# Nanobody design against a BrnT family toxin

The target is a BrnT family toxin from Candidatus Roizmanbacteria, and the sequence used may be just one domain of the protein. The binder is a 118-residue nanobody (VHH).

Target sequence: MKRLIWDDINREHIKKHGVRVKEVNEAYLNKKLVSLSYLRRIKILGTTNKGRLLAIIISQNYCVVTARDMSRKERTKYYEKFKTD

Starting nanobody: QVQLVETGGGLVQAGGSLRLSCATSGFTSDPPFMGWYRQAPGKERELVASIILGDFIKYADSVKGRFTISRDNAKNTISLEMNSLKPDDTAVYYCNIYDFSRDRFANWGQGTQVTVSS

Numbering runs sequentially along each chain, with no antibody scheme. The site on the target comprises strand residues K32, L33, V34, S35, L36, R40, I42 and I44, loop residues K2, K31, Q60, N61 and Y62, and Y28 in a helix.

All structures here are predicted, and every binding outcome is computed from them rather than measured. Each variant is built on the current lead, the best design so far, and compared with it. Swaps are always in the nanobody.

## 1. L to Y at position 53

L53 in CDR2 sits among the target's K31, V34, I42, I44 and Y62. With Y in its place, predicted binding drops sharply.

The variant cannot be placed on the target with confidence, so its contacts are unknown. A rigid ring with a polar tip probably fits poorly in this largely hydrophobic patch. The starting design remains the lead.

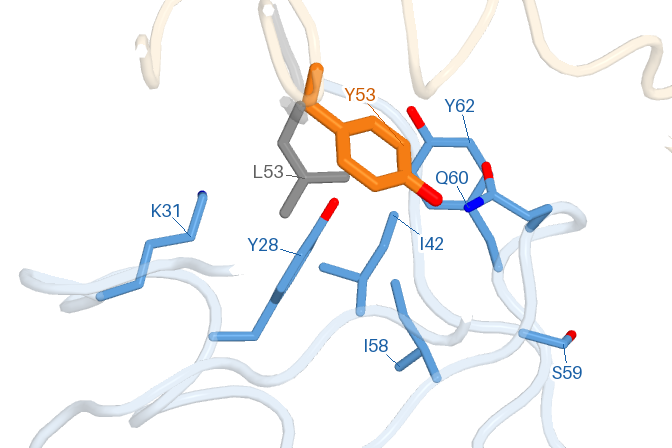
L to Y at position 53, laid onto the earlier pose near target K31, I42 and Y62, with the old side chain gray, the new one orange and target residues blue. Dashes in these pictures mark polar contacts in a single prediction; the text follows the consensus of the predictions, so the two can differ.

## 2. F to L at position 100

F100 in CDR3 rests against the target's N61. Should it become L, recognition of the target is expected to improve.

L100 keeps N61 and also reaches the target's K2 and Y62, although the binder's P32 loses touch with target I42. The smaller, more flexible side chain may settle between these loop residues more easily than a ring. This variant becomes the current lead.

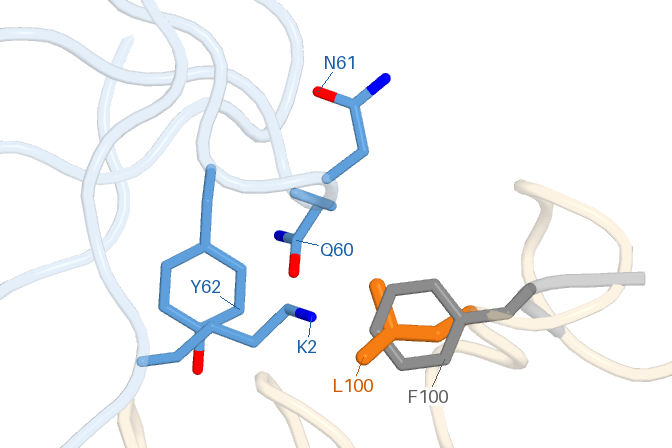
F to L at position 100, with target K2, Q60, N61 and Y62.

## 3. F to L at position 33

F33 in CDR1 lies against the target's L36. For predicted binding, the swap to L is detrimental.

The new side chain still meets L36, so the contacts alone do not explain the loss. Leucine may cover that residue less fully than a flat ring does. F33 stays.

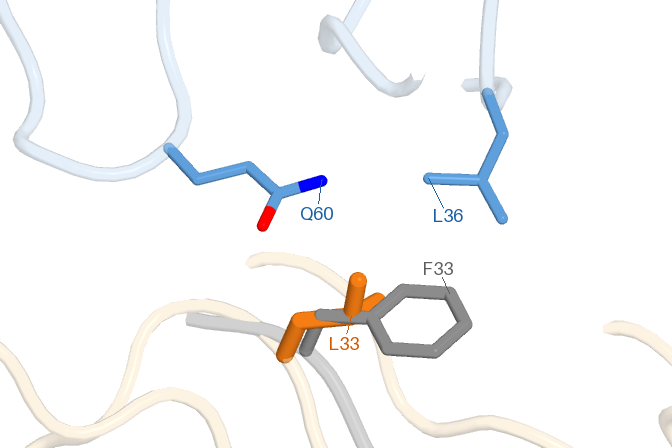
F to L at position 33, with target L36 and Q60.

## 4. F to Y at position 105

F105 in CDR3 leans on the target's R40 and Q60. The computed effect of swapping it for Y is about neutral for binding.

Y105 keeps both partners and adds a hydrogen bond to Q60. On a polar surface, such a bond may do little more than replace one to water. The swap is not carried forward.

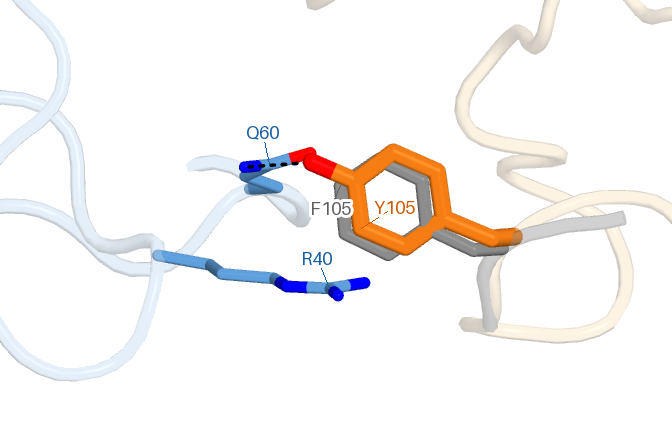
F to Y at position 105, with target R40 and Q60.

## 5. F to Y at position 33

Here the binder's F33, which contacts target L36, gains a hydroxyl to become Y. Predicted binding falls steeply.

The ring still touches L36, and the contacts show no clear cause. Since L also fares worse here, the position may need a side chain that is both broad and fully nonpolar. The current lead is unchanged.

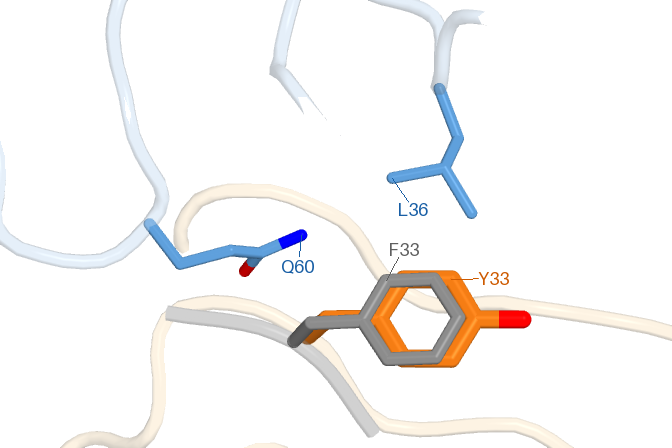
F to Y at position 33, beside target L36 and Q60.

## 6. L to R at position 53 and F to R at position 105

The binder's L53 occupies the patch around target V34, I42 and I44, while F105 meets target R40 and Q60. Should both become R, recognition is predicted to deteriorate badly.

No reliable binding mode emerges. One swap would put a charge among hydrophobic residues, and the other would bring a positive charge close to R40. Either or both could be responsible, and neither is kept.

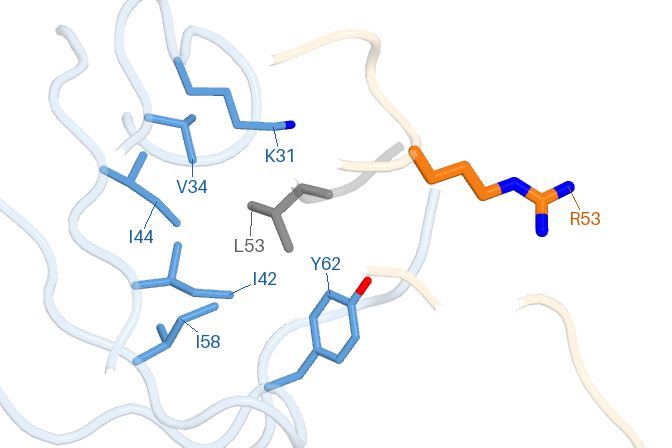
L to R at position 53, laid onto the earlier pose, with target K31, V34, I42, I44 and Y62.

## 7. K to G at position 58 and Y to F at position 98

K58 in CDR2 only grazes the target's V34, and Y98 in CDR3 contacts the target's Q60. For modelled binding, the pair of swaps to G and F is beneficial.

G58 makes no consistent contact with the target, and F98 still lies against Q60. Removing a lysine near the target's K31 and K32 might ease repulsion, or losing the hydroxyl might make the ring easier to bury. The contacts do not settle which swap matters. Both enter the current lead.

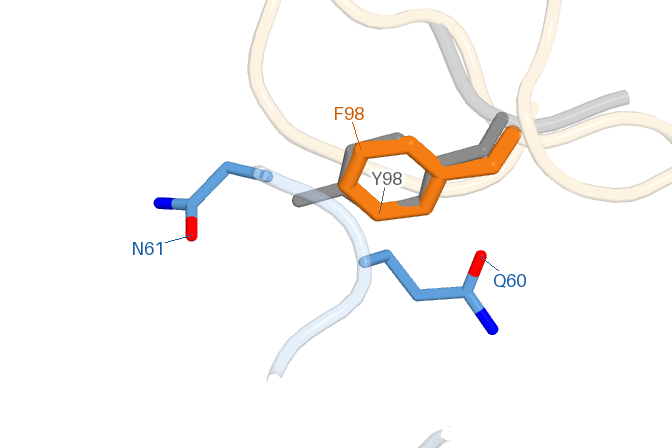
Y to F at position 98, with target Q60 and N61.

## 8. I to E at position 52 and L to Y at position 100

I52 in CDR2 covers the target's V34, S35, L36 and I42, and L100 touches the target's K2, N61 and Y62. The predicted effect of placing E at 52 and Y at 100 is strongly unfavorable for binding.

The position of this variant on the target is uncertain. Burying a carboxylate against hydrophobic strand residues would be costly, but the ring at 100 could also be to blame. Both swaps are dropped.

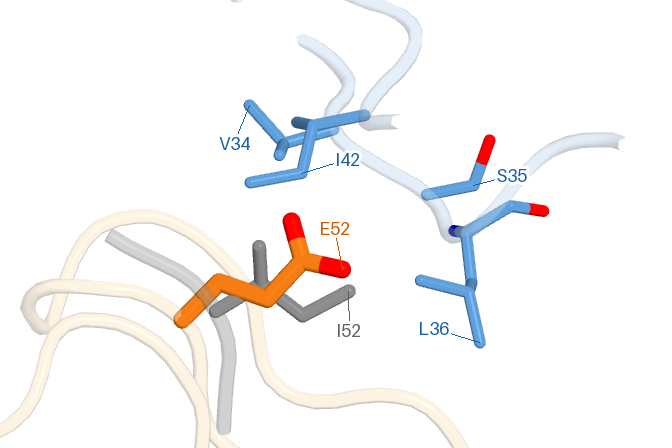
I to E at position 52, laid onto the earlier pose, with target V34, S35, L36 and I42.

## 9. L to V at position 53

The binder's L53 spans target K31, V34, I42, I44 and Y62. Given V at this position, predicted binding drops by a wide margin.

Again there is no trustworthy complex to inspect. Valine is nonpolar but shorter, and it branches next to the backbone. With Y also disfavored, the patch seems to need leucine's reach and shape as well as its hydrophobicity. L53 is retained.

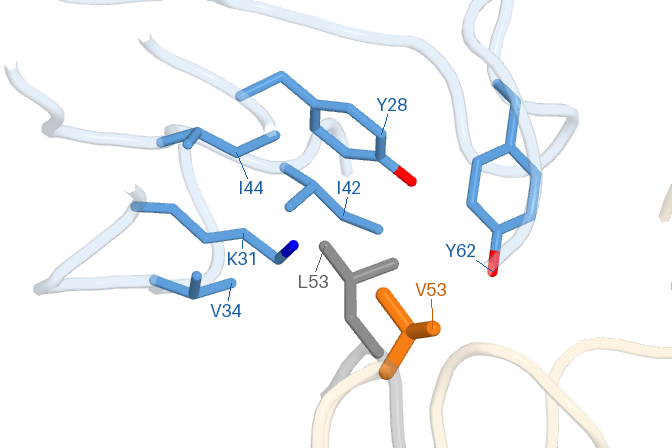
L to V at position 53, laid onto the earlier pose, with target K31, V34, I42, I44 and Y62.

## 10. F to E at position 56 and F to Y at position 98

F56 in CDR2 lies along the target's K31, K32 and V34, and F98 meets the target's Q60. Should they become E and Y respectively, recognition is expected to deteriorate greatly.

The prediction finds no dependable arrangement of the two proteins. Earlier leads carry Y98 and still form a complex, so E56 is the likelier cause, though it is not tested alone. A charge complementary to the lysines may be a poor trade for a ring covering their aliphatic stems and V34. The current lead stands.

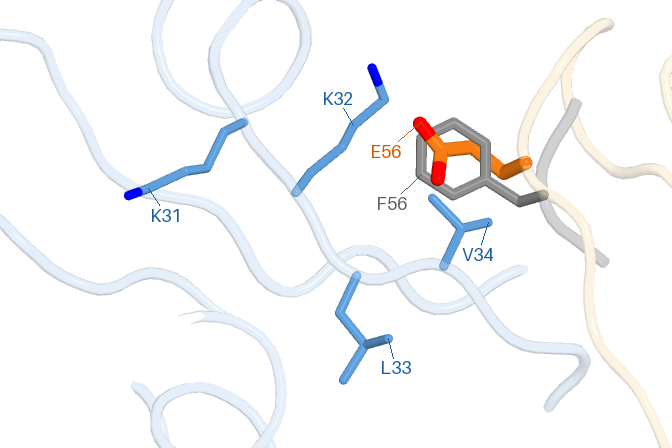
F to E at position 56, with target K31, K32, L33 and V34.

## 11. G to N at position 58

The binder's G58 has no side chain and no lasting contact with the target. For predicted binding, the swap to N is beneficial.

N58 forms a hydrogen bond to the backbone of target V34 and touches S35, while the binder's F56 gains contact with target L33. A short amide is well suited to pairing with an exposed strand backbone, which probably explains the gain. N58 joins the current lead.

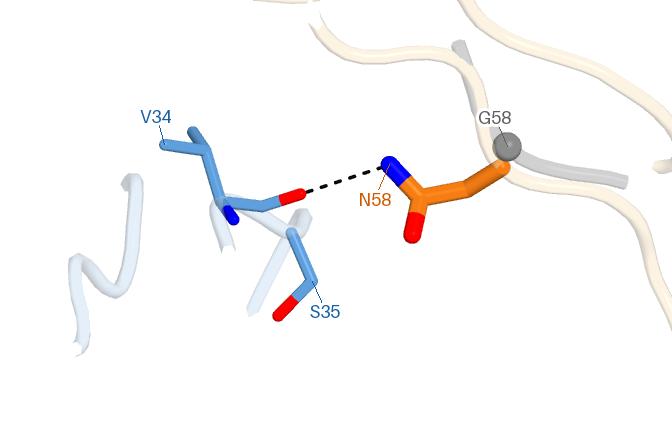
G to N at position 58, with target V34 and S35.

## 12. F to S at position 33

The ring of the binder's F33 rests on target L36. The computed effect of replacing it with S is heavily unfavorable for binding.

S33 scarcely reaches L36, and the nanobody shifts. Its L47 and I52 lose L36 as well, and its P32 leaves target Y62. New contacts from binder L53 to target Q60 and binder F56 to target M1, plus a hydrogen bond from binder D55 to target Y62, do not compensate. The ring likely anchors a hydrophobic cluster around L36, and F33 is kept.

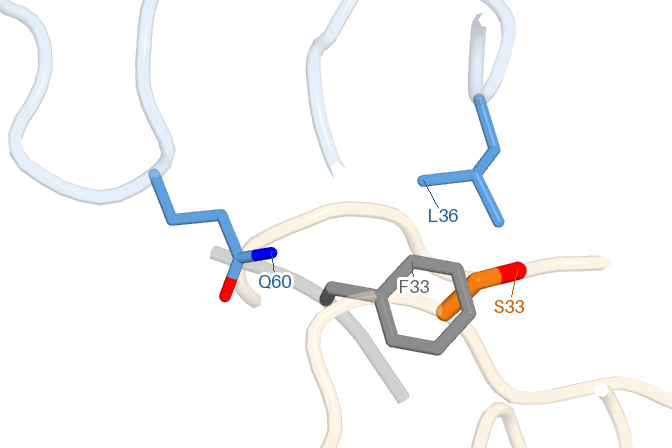
F to S at position 33, near target L36 and Q60.

## 13. L to Y at position 100

L100 sits against the target's K2, N61 and Y62. Given Y here as the only swap, predicted binding drops markedly.

The nanobody adopts a different pose, in which Y100 contacts target R40 and Q60, hydrogen bonding to Q60 and making a backbone hydrogen bond with R40. As F also trails L here, the original spot may be a poor fit for a ring. This swap alone could account for the loss in variant 8, although that does not clear E52. L100 stays.

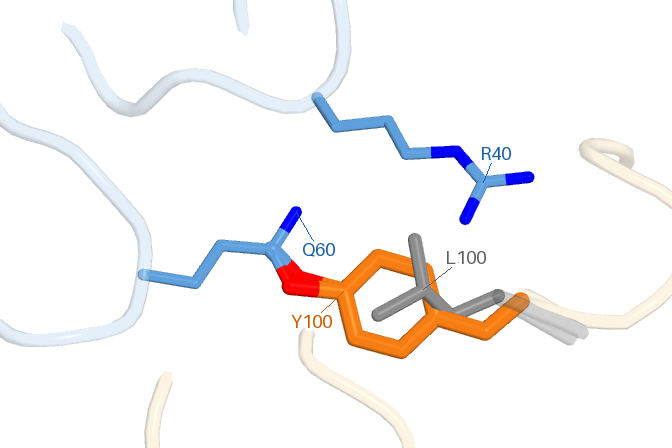
L to Y at position 100, with the old binder laid onto the new pose beside target R40 and Q60.

## 14. F to W at position 105

The binder's F105 contacts target R40 and Q60. Should it become W, recognition is predicted to improve.

W105 has the same partners. The larger indole probably offers more surface to the flat guanidinium and amide groups, something the hydroxyl of Y would not supply. This variant is now the current lead.

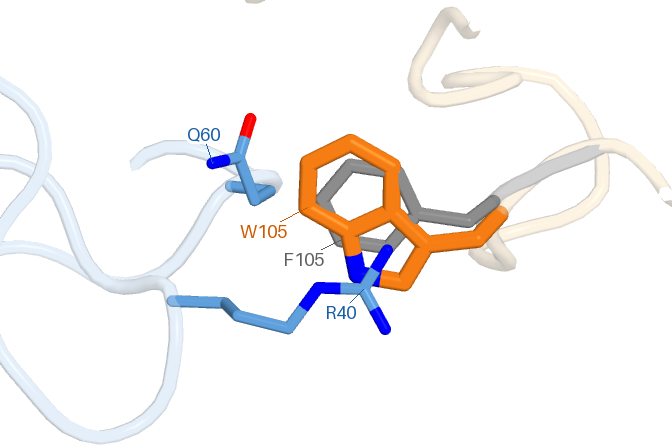
F to W at position 105, with target R40 and Q60.

## 15. I to L at position 52 and F to Q at position 56

The binder's I52 touches target V34, S35, L36 and I42, and F56 touches target K31, K32 and V34. For modelled binding, L at 52 together with Q at 56 is severely detrimental.

L52 no longer reaches L36, Q56 keeps only V34, and the neighboring L53 loses target K31. CDR2 appears to loosen along the strand, but the loss cannot be assigned to one swap. Neither is carried forward.

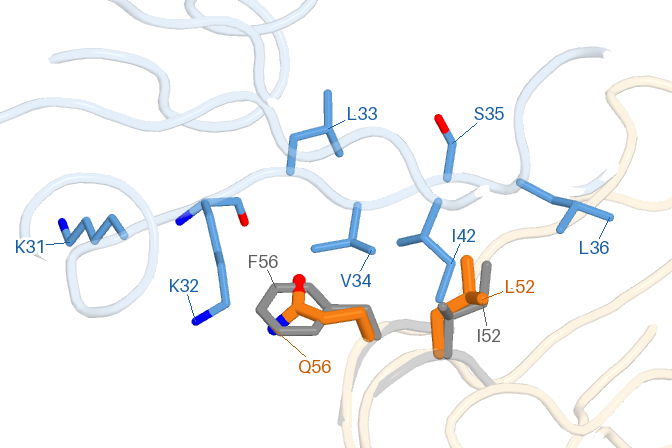
I to L at position 52 and F to Q at position 56, with target K31, K32, V34, S35, L36 and I42.

## 16. F to I at position 33 and L to F at position 100

The binder's F33 meets target L36, and L100 meets target K2, N61 and Y62. The predicted effect of I at 33 with F at 100 is highly unfavorable for binding.

The variant has no well-defined placement on the target. It reverses the gain of variant 2 and removes a ring that L, Y and S each fail to replace, so both swaps plausibly contribute. The current lead is unchanged.

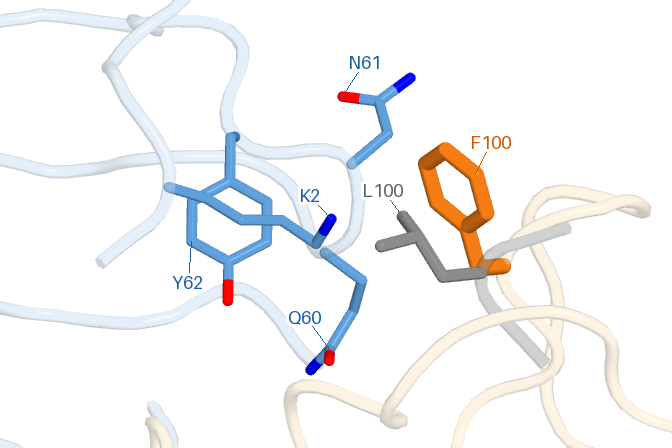
L to F at position 100, laid onto the earlier pose, with target K2, Q60, N61 and Y62.

## The resulting design

Variant 14 is the best design overall. It differs from the start by K to N at position 58, Y to F at position 98, F to L at position 100 and F to W at position 105. Its predicted binding is far better than that of the starting design, and its interface is modelled with confidence.

Final nanobody: QVQLVETGGGLVQAGGSLRLSCATSGFTSDPPFMGWYRQAPGKERELVASIILGDFINYADSVKGRFTISRDNAKNTISLEMNSLKPDDTAVYYCNIFDLSRDRWANWGQGTQVTVSS

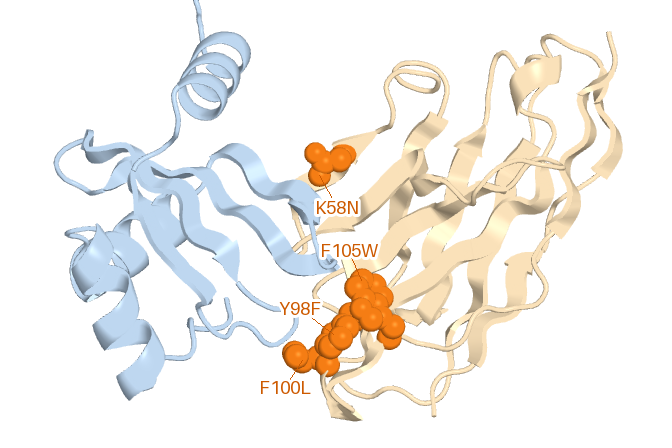
The whole final complex, with the target pale blue, the binder pale orange and the side chains that differ from the start as orange spheres.

## What this target wants from a binder

The predictions favor a closely fitted nonpolar surface over the target's V34, L36, I42 and I44. The binder supplies it with F33 on L36, L53 in the patch extending to Y62, and I52 and F56 along the strand. Evidence is firmest for F33 and L53, since I52 and F56 change only in paired swaps. Beside this core, a short amide at binder position 58 is favored, bonding to the target's V34 backbone.

In CDR3, the predictions favor a large aromatic, W105, against target R40 and Q60, and a flexible aliphatic, L100, against target K2, N61 and Y62. F98 also meets Q60, though its own contribution is not isolated. The binder's P32 adds contact with target Q60 and Y62, and its D103 with target N61.

The predictions disfavor shrinking or adding a hydroxyl to F33, changing the shape of L53, and placing a ring at 100. Every variant with a new charge at 52, 53, 56 or 105 also fares badly, always as part of a pair. An extra side-chain hydrogen bond to target Q60 brings no predicted gain in either variant that makes one, so fit appears to be the better guide at this site.